The target was a Clostridium transcriptional regulator containing an XRE-family HTH domain.

Target sequence: MSYISDFLKNTRIEKKLTLKELSYICGVGPSTISDIETGTSLNPRMGTLQKLANALEVSVNDFFENENTTIIEKTTPIKKNVDIEKQKQIDTVAAHLEDKNLTPKKVKLLKDYIDALFDDEDW

Starting minibinder sequence: SRGLRARRQQKRNLLRGRLSRRNLIQLIIRRINKQLAAGKESKKNEREFRAALVELYAKLRRFNRLVAQTEEDIMLLTQAIAEVEANN

The predicted pose of the binder on its target:
Amino acid sequence: MSYISDFLKNTRIEKKLTLKELSYICGVGPSTISDIETGTSLNPRMGTLQKLANALEVSVNDFFENENTTIIEKTTPIKKNVDIEKQKQIDTVAAHLEDKNLTPKKVKLLKDYIDALFDDEDW
Amino acid sequence: SRGLRARRQQKRNLLRGRLSRRNLIQLIIRRINKQLAAGKESKKNEREFRAALVELYAKLRRFNRLVAQTEEDIMLLTQAIAEVEANN
């Protein structure tokens, strides 16, 4: 079993997503996802992995045994307090979504919030 | 390698913000899909949710490209750092 297969399966289960739910979110067919998870597909295209990573809310680099990157690169605590505060606001909103049904009005407000947040990033 | 590490840290900060917005988009999409699958929405709400999903998937695709570009930049900087530091 490849690292990609194990990571995909474990992450999907951790996020409590079925193959069908993940397929719907990312646009990758359920059989394609299953083939990657079982090791039947050993070299998925980068585009496929990007779709999966996006749906699973992880970095595509996480599929490639990036322990050197992840472990070593967590060393920058002293940064812009504003960016950290905005990050906490996003995480707070995300946590609220886990607990509550949405309405179409709430969805529109969240879309507008996302569009407005970090305007300095542009494009 | 000091300049390369600083540049990589700038990309990591940018990535963090982009991942956070993508994560929120993905959670909204996931929640809408679960509510639609439950089959308890009015016809009006179902139409509005499906219209919102089209827009949210478009936003998701845009952020996926931004995230992927930033991740590639970090990976290339990581490789460059490793090469410089291996050669002293």
């Amino acid at each position: 079993m490849s690292y990609i297969s194990d990571f995909l399966k474990n992450t999907r289960i951790e996020k409590k997503l079925t193959l069908k739910e993940l397929s719907y979110i990312c646009g990758v067919g359920p059989s394609t996802i299953s083939d990657i998870e079982t090791g039947t597909s050993l070299n998925p295209r980068m585009g496929t992995l990007q779709k999966l990573a996006n749906a699973l809310e992880v970095s595509v680099n996480d599929f490639f045994e990036n322990e050197n990157t992840t472990i070593i690169e967590k060393t920058t605590p002293i940064k812009k307090n504003v960016d950290i505060e905005k990050q906490k606001q996003i995480d707070t909103v995300a946590a609220h979504l886990e607990d509550k049904n949405l309405t179409p009005k709430k969805v529109k407000l969240l879309k507008d919030y996302i569009d407005a947040l970090f305007d300095d990033e542009d494009w | 390698s000091r300049g390369l590490r600083a540049r990589r840290q700038q990309k990591r900060n940018l990535l963090r913000g982009r991942l956070s917005r993508r994560n929120l988009i993905q959670l909204i999409i996931r929640r809408i899909n679960k509510q639609l699958a439950a089959g308890k929405e009015s016809k009006k709400n179902e139409r509005e949710f499906r219209a919102a999903l089209v827009e949210l998937y478009a936003k998701l695709r845009r952020f996926n490209r931004l995230v992927a570009q930033t991740e590639e930049d970090i990976m290339l900087l990581t490789q460059a750092i490793a090469e410089v530091e291996a050669n002293n």

All structures and binding effects described here were inferred by computation rather than measured.

Once Phe63 to Ala was introduced in the binder's second helix, the predicted interaction with the target strengthened. Neither side chain made steady contact with the target, so direct contacts did not explain the gain. The binder shifted, and its Lys59 came to rest against target Lys111. Ala63 was carried into the parent sequence, the best design so far and the basis for the next candidate.

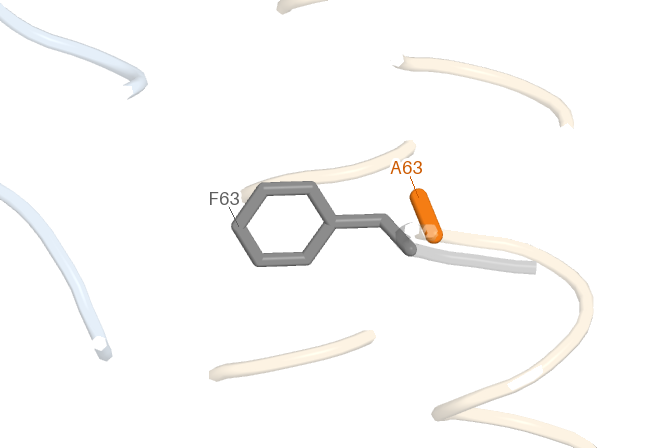
Phe63 to Ala, with the old side chain gray and the new one orange; target residues, otherwise blue, were too distant to draw. Dashes in these pictures mark polar contacts in a single prediction; the text counts only contacts that most of the models share.

The short version for Glu72 to Asp: likely no change in binding. On the second helix, Glu72 had formed a salt bridge with target Arg45, which the shorter Asp hardly reached. A new hydrogen bond from binder Lys11 to target Asn43 may have compensated. The parent sequence kept Glu72.

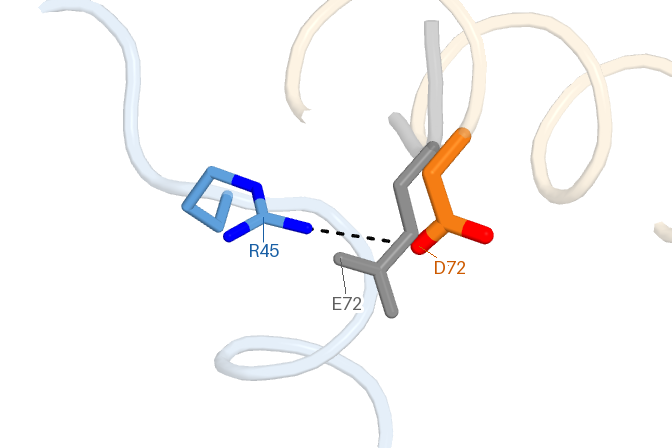
Glu72 to Asp beside target Arg45.

Taken together, Glu48 to Ile and Lys59 to Arg appeared to disfavor modelled binding strongly. These second-helix positions still met target Pro104 and Asp115, respectively, but Arg59 lost the packing against target Lys111. The binder moved, separating its Ser20 from target Ile90 and Asp91, and its Leu24 from target Ala94. Neither replacement could be blamed alone, and both were dropped.

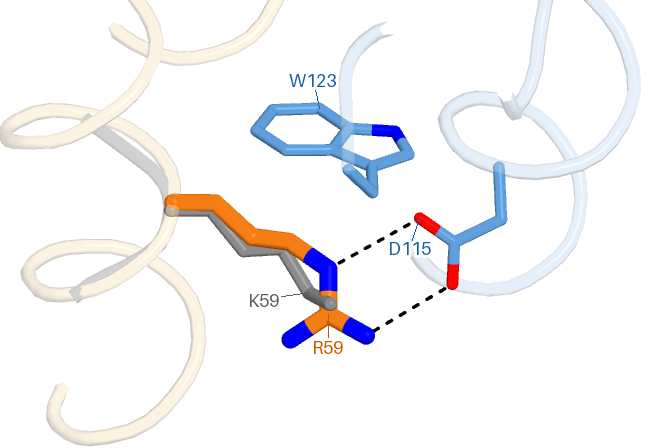
Lys59 to Arg with target Asp115 and Trp123, the old binder overlaid on the new pose.

Next to the parent sequence, the Leu14 to Val candidate was predicted to bind about equally well. On the first helix, Leu14 had only grazed target Asp83 and Asp122, and Val still grazed Asp83, so there was probably little packing to lose. Leu14 stayed.

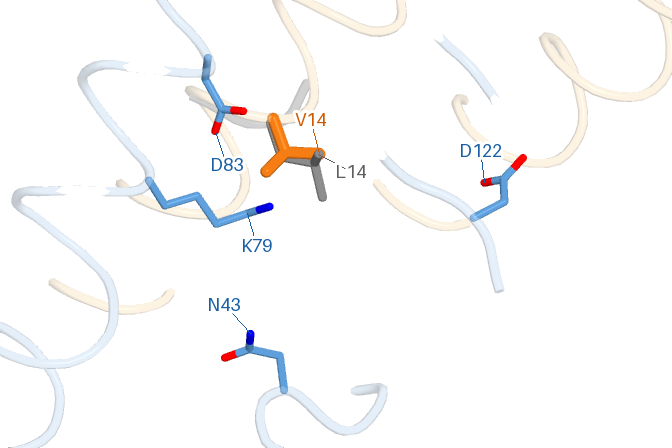
Leu14 to Val among target Asn43, Lys79, Asp83 and Asp122.

Leu24 to Phe with Ile28 to Gln greatly weakened predicted binding. On the first helix, Leu24 had nestled among target Ile90, Val93, Ala94, Tyr113 and Ile114, while Ile28 lay against target Leu110. The candidate could not be placed reliably, so its contacts were unknown. A bulky ring might crowd this hydrophobic surface and a polar amide might suit it poorly, but the two effects were not separated. Both replacements were discarded.

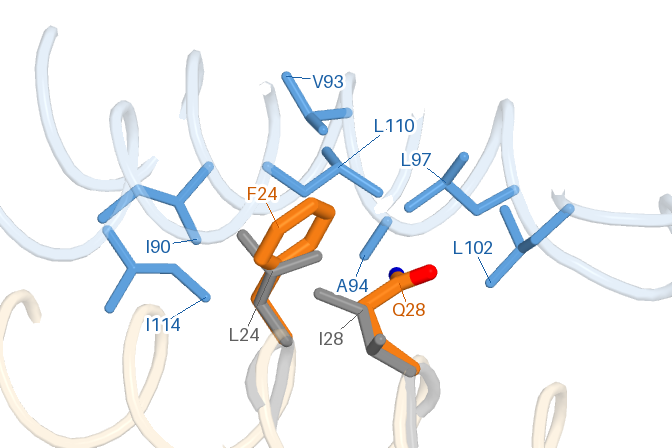
Leu24 to Phe and Ile28 to Gln, overlaid on the earlier pose near target Ile90, Val93, Ala94, Leu110 and Ile114.

The binder with Asn45 to Leu was predicted to underperform the parent sequence by a wide margin. Both side chains at this second-helix position touched target Pro104, but the pose changed and binder Phe49 lost contact with target Val107. The cost may have come from disturbing that neighboring packing. Asn45 was retained.

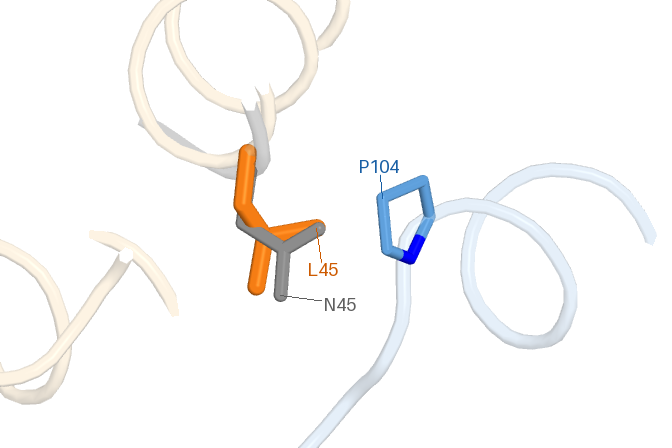
Asn45 to Leu beside target Pro104, the old binder overlaid on the new pose.

Once Arg7 to Tyr was introduced, the computed interaction strengthened greatly. Early in the first helix, Arg7 had lain against target Phe64 and paired with target Glu67. Tyr gave up that salt bridge, packed against target Ile4, Pro44, Met46 and Phe64, and hydrogen-bonded to the Pro44 backbone. A ring with a polar tip plausibly suited this largely nonpolar pocket. Binder Gln10 and Lys11 also gained hydrogen bonds around target Asn43 and Pro44, although binder Arg21 and Leu24 lost contact with target Ile114. Tyr7 joined the parent sequence.

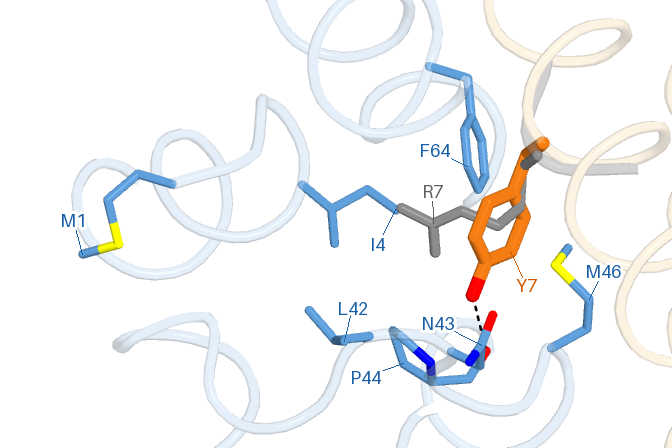
Arg7 to Tyr among target Ile4, Asn43, Pro44, Met46 and Phe64.

For Asn13 to Phe with Asp73 to Leu, the short version was likely worse binding. On the first helix, Phe13 leaned on target Lys80 and Asp83, which Asn had only brushed. On the second, Leu73 lost the contacts Asp had made with target Arg45 and Met46, including a backbone hydrogen bond. Binder Tyr7 also lost its hydrogen bond to target Pro44 and its packing against Met46. These losses may have outweighed the added packing, and neither replacement was kept.

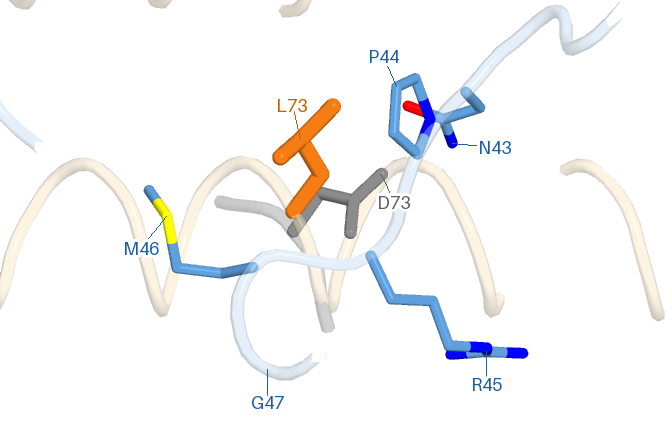
Asp73 to Leu near target Pro44, Arg45, Met46 and Gly47.

Taken as a pair, Gly17 to Val and Lys59 to Leu appeared to favor modelled binding. Gly17 had scarcely reached target Gln87 and Ile90, whereas Val gave the first helix a side chain to set against target Asp83 and Lys86. Leu59 kept a contact with target Phe118 while giving up those with Lys111 and Asp115. Added packing, or a steadier helix without glycine, could have helped, but neither replacement was tested alone. Both entered the parent sequence.

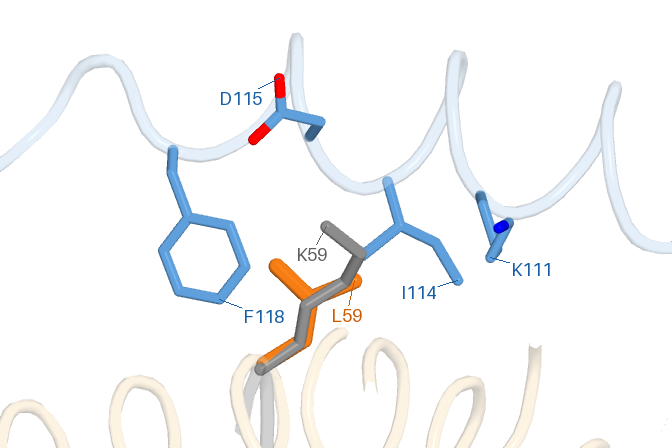
Lys59 to Leu with target Lys111, Ile114, Asp115 and Phe118.

Next to the parent sequence, the candidate with Ile32 to Tyr and Ala63 to Trp was predicted to bind far worse. On the first helix, Tyr32 kept Ile's contact with target Val107 and added Leu102 and a hydrogen bond to the Thr103 backbone. Trp63 reached target Ile114 as well as Phe118. Farther away, binder Arg2 lost its salt bridge to target Glu73, suggesting that the added bulk altered the fit elsewhere. The pair was dropped.

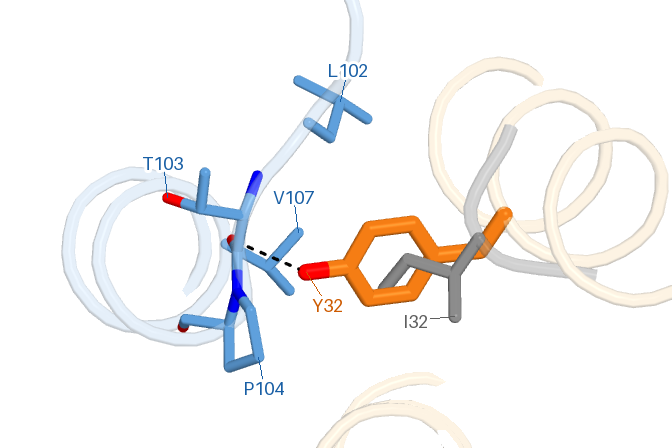
Ile32 to Tyr with target Leu102, Thr103, Pro104 and Val107.

Ile32 to Leu had essentially no effect on predicted binding. Leu preserved the contact with target Val107 and reached Leu102, while binder Phe49 lost its own contact with that leucine. A similarly sized aliphatic side chain seemed merely to redistribute the packing. Ile32 stayed.

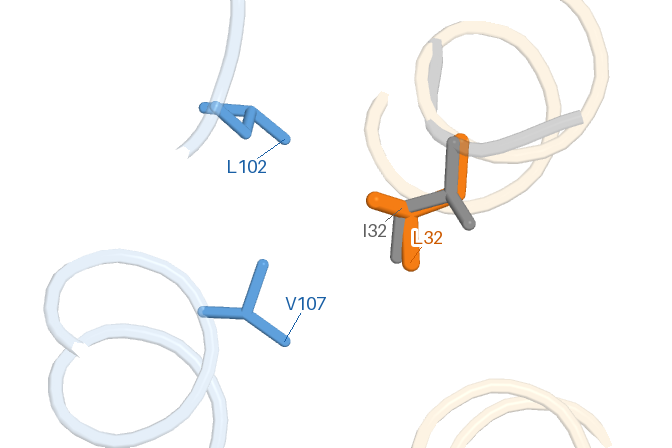
Ile32 to Leu beside target Leu102 and Val107.

The binder with Gln10 to Ser was expected to roughly match the parent sequence. From the first helix, Gln10 had hydrogen-bonded to target Thr75, Thr76 and Lys79, whereas Ser only skimmed target Asn43. Those bonds probably contributed little net benefit, as is common when water can take their place. Gln10 was retained.

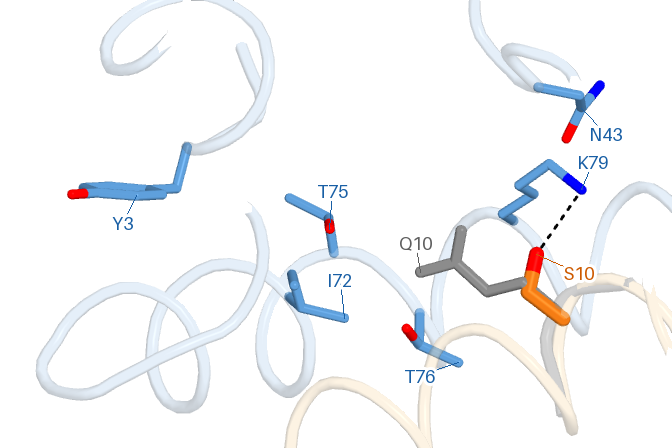
Gln10 to Ser among target Asn43, Thr75, Thr76 and Lys79.

Once Ile32 to Phe was introduced, the modelled interaction weakened. Like Leu, Phe touched target Leu102 and Val107. As in the Tyr32 candidate, however, binder Arg2 parted from target Glu73, and binder Gln10 traded its hydrogen bond to target Thr76 for bonds to Leu42 and Asn43. An aromatic ring here may have been too large to fit without distant adjustments. The parent sequence was unchanged.

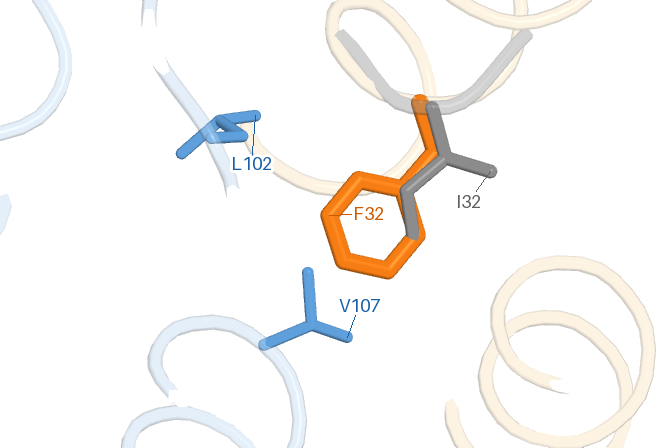
Ile32 to Phe beside target Leu102 and Val107.

The short version for Arg16 to Asn: no change expected in binding. Both side chains at this first-helix position made only glancing contact with target Gln87, so length and charge seemed to matter little. Arg16 stayed.

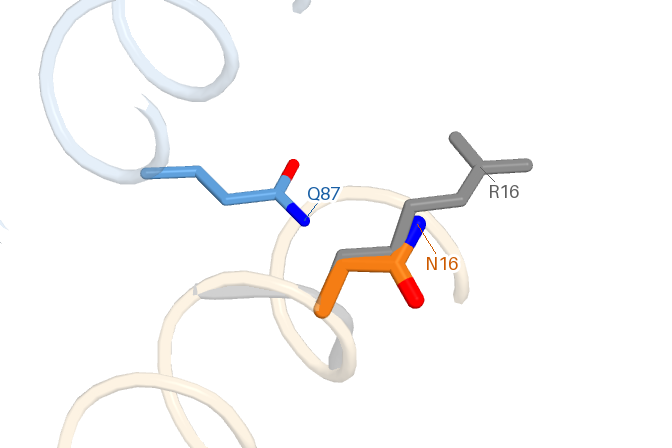
Arg16 to Asn near target Gln87.

Taken on its own, Arg31 to Lys appeared neutral for predicted binding. From the first helix, Arg31 had lain along target Asp99, Lys100 and Leu102, forming a salt bridge with Asp99. Lys lost that bridge but hydrogen-bonded to the target backbone at Leu97, Glu98 and Lys100. Either long, positive side chain seemed to suit this loop, and Arg31 was kept.

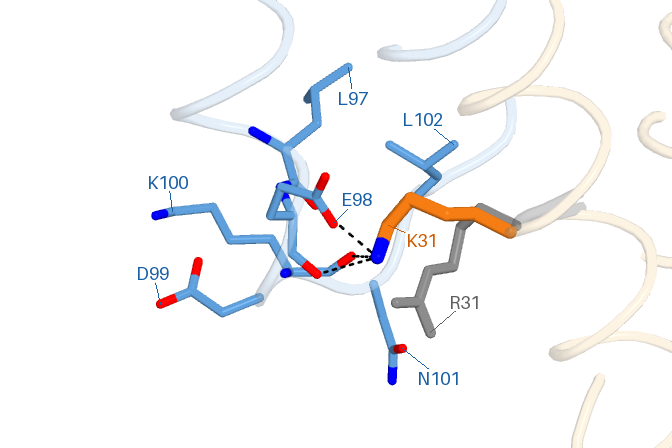
Arg31 to Lys along target Leu97 through Leu102.

Next to the parent sequence, the candidate combining Gln10 to Asn and Arg31 to Lys was computed to bind about equally well. The shorter Asn10 kept the hydrogen bond to target Thr76 but not those to Thr75 and Lys79, while Lys31 repeated its backbone contacts. This agreed with the tolerance already seen at both positions. Neither replacement was adopted.

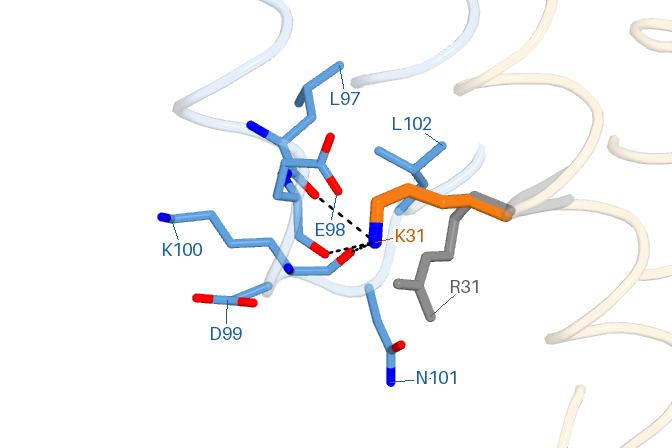
Arg31 to Lys in the paired candidate, along target Leu97 through Leu102.

Asp73 to Gln sharply weakened predicted binding. Gln preserved the packing against target Arg45 and Met46 and the hydrogen bond to the Met46 backbone, and it turned a like-charge approach to target Asp122 into a hydrogen bond. However, the salt bridge to Arg45 disappeared, and binder Tyr7 lost contact with target Ile4. The negative charge seemed worth more than the repulsion it caused, and Asp73 stayed.

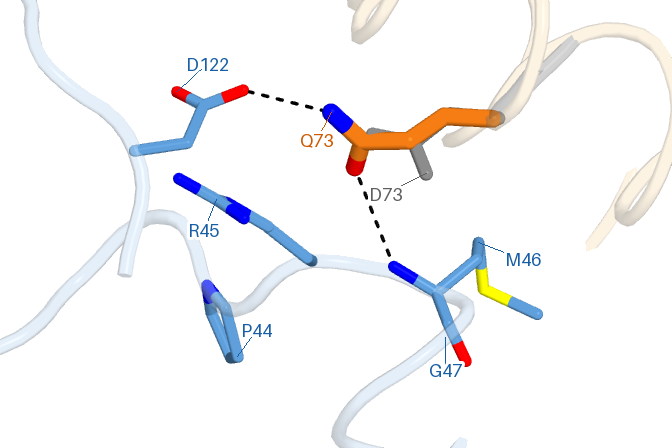
Asp73 to Gln with target Arg45, Met46 and Asp122.

The binder with Asp73 to Ser was predicted to underperform the parent sequence. Ser still touched target Met46 and bonded to its backbone, but target Arg45 lost its salt bridges to both this position and binder Glu72. This again pointed to charge, although the contacts did not clearly explain why Ser cost less than Gln. The replacement was dropped.

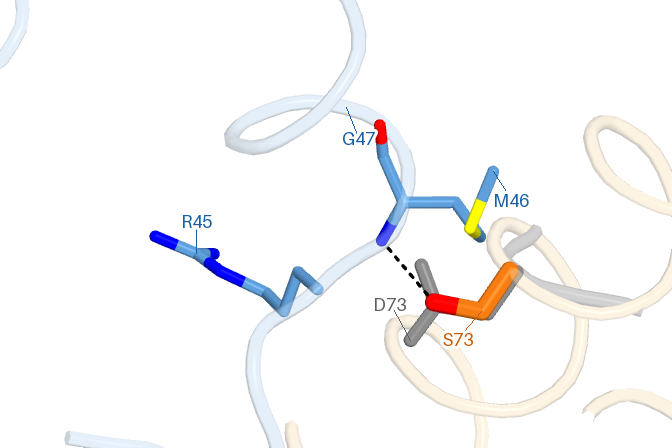
Asp73 to Ser with target Arg45, Met46 and Gly47.

Once Gly3 to Tyr and Leu66 to Asn were introduced, the computed interaction weakened greatly. On the first helix, the new ring packed against target Tyr3, Phe64 and Ile72, where Gly had made little contact, but binder Ser1 and Leu4 lost their hold on target Asn61. On the second, Asn66 hardly reached target Phe118 and Glu121, against which Leu had rested. Crowding, lost hydrophobic packing or both could have been responsible. Neither replacement was kept.

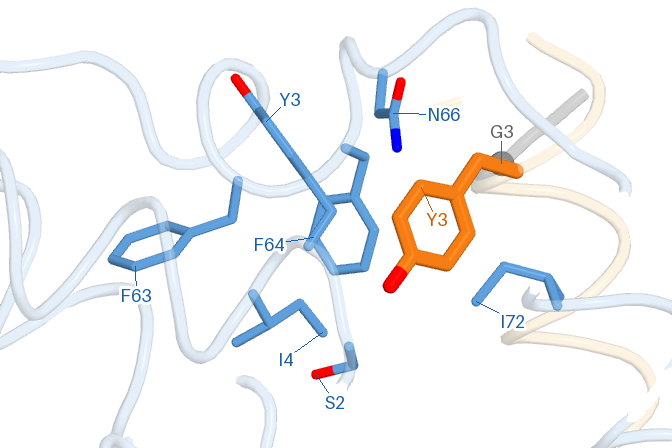
Binder Gly3 to Tyr among target Tyr3, Ile4, Phe64 and Ile72.

The best design overall carried Phe63 to Ala, Arg7 to Tyr, Gly17 to Val and Lys59 to Leu. Its interface was modelled with confidence, and it was predicted to bind far better than the starting minibinder.

Final sequence: SRGLRAYRQQKRNLLRVRLSRRNLIQLIIRRINKQLAAGKESKKNEREFRAALVELYALLRRANRLVAQTEEDIMLLTQAIAEVEANN

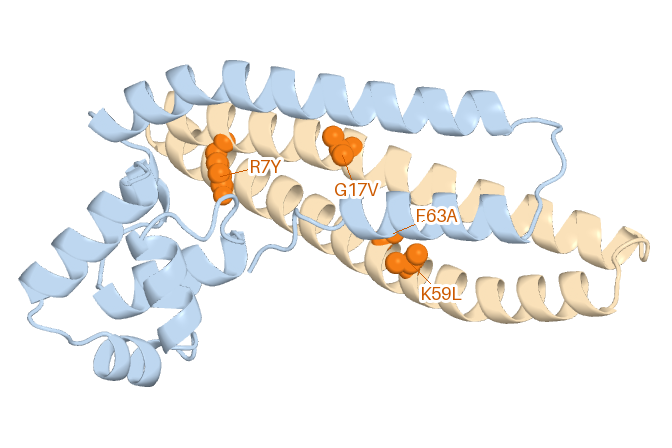
The final complex, with the target pale blue, the binder pale orange and side chains that differ from the start as orange spheres.

The predictions favored a binder with Tyr7 in the pocket formed by target Ile4, Pro44, Met46 and Phe64, and a negatively charged Asp73 beside target Arg45. They favored keeping aliphatic side chains at binder positions 24, 28 and 32, against the hydrophobic surface that included target Ile90, Ala94, Val107 and Leu110, with binder Asn45 and Phe49 at target Pro104. Around target Phe118, the preferred binder had a small Ala63 between Leu59 and Leu66, although Leu59 was supported only together with Val17. Binder position 31 accepted Arg or Lys, and positions 10, 14, 16 and 72 tolerated the shorter side chains tried.

The predictions argued against Phe at binder positions 32 and 63, Leu at 45 and loss of the charge at 73. Paired replacements also cast doubt on aromatic rings at 3 and 24, polar residues at 28 and 66, and Ile48 with Arg59. Larger side chains often added local contacts in candidates that lost others elsewhere, so the fit of the whole interface was the better guide.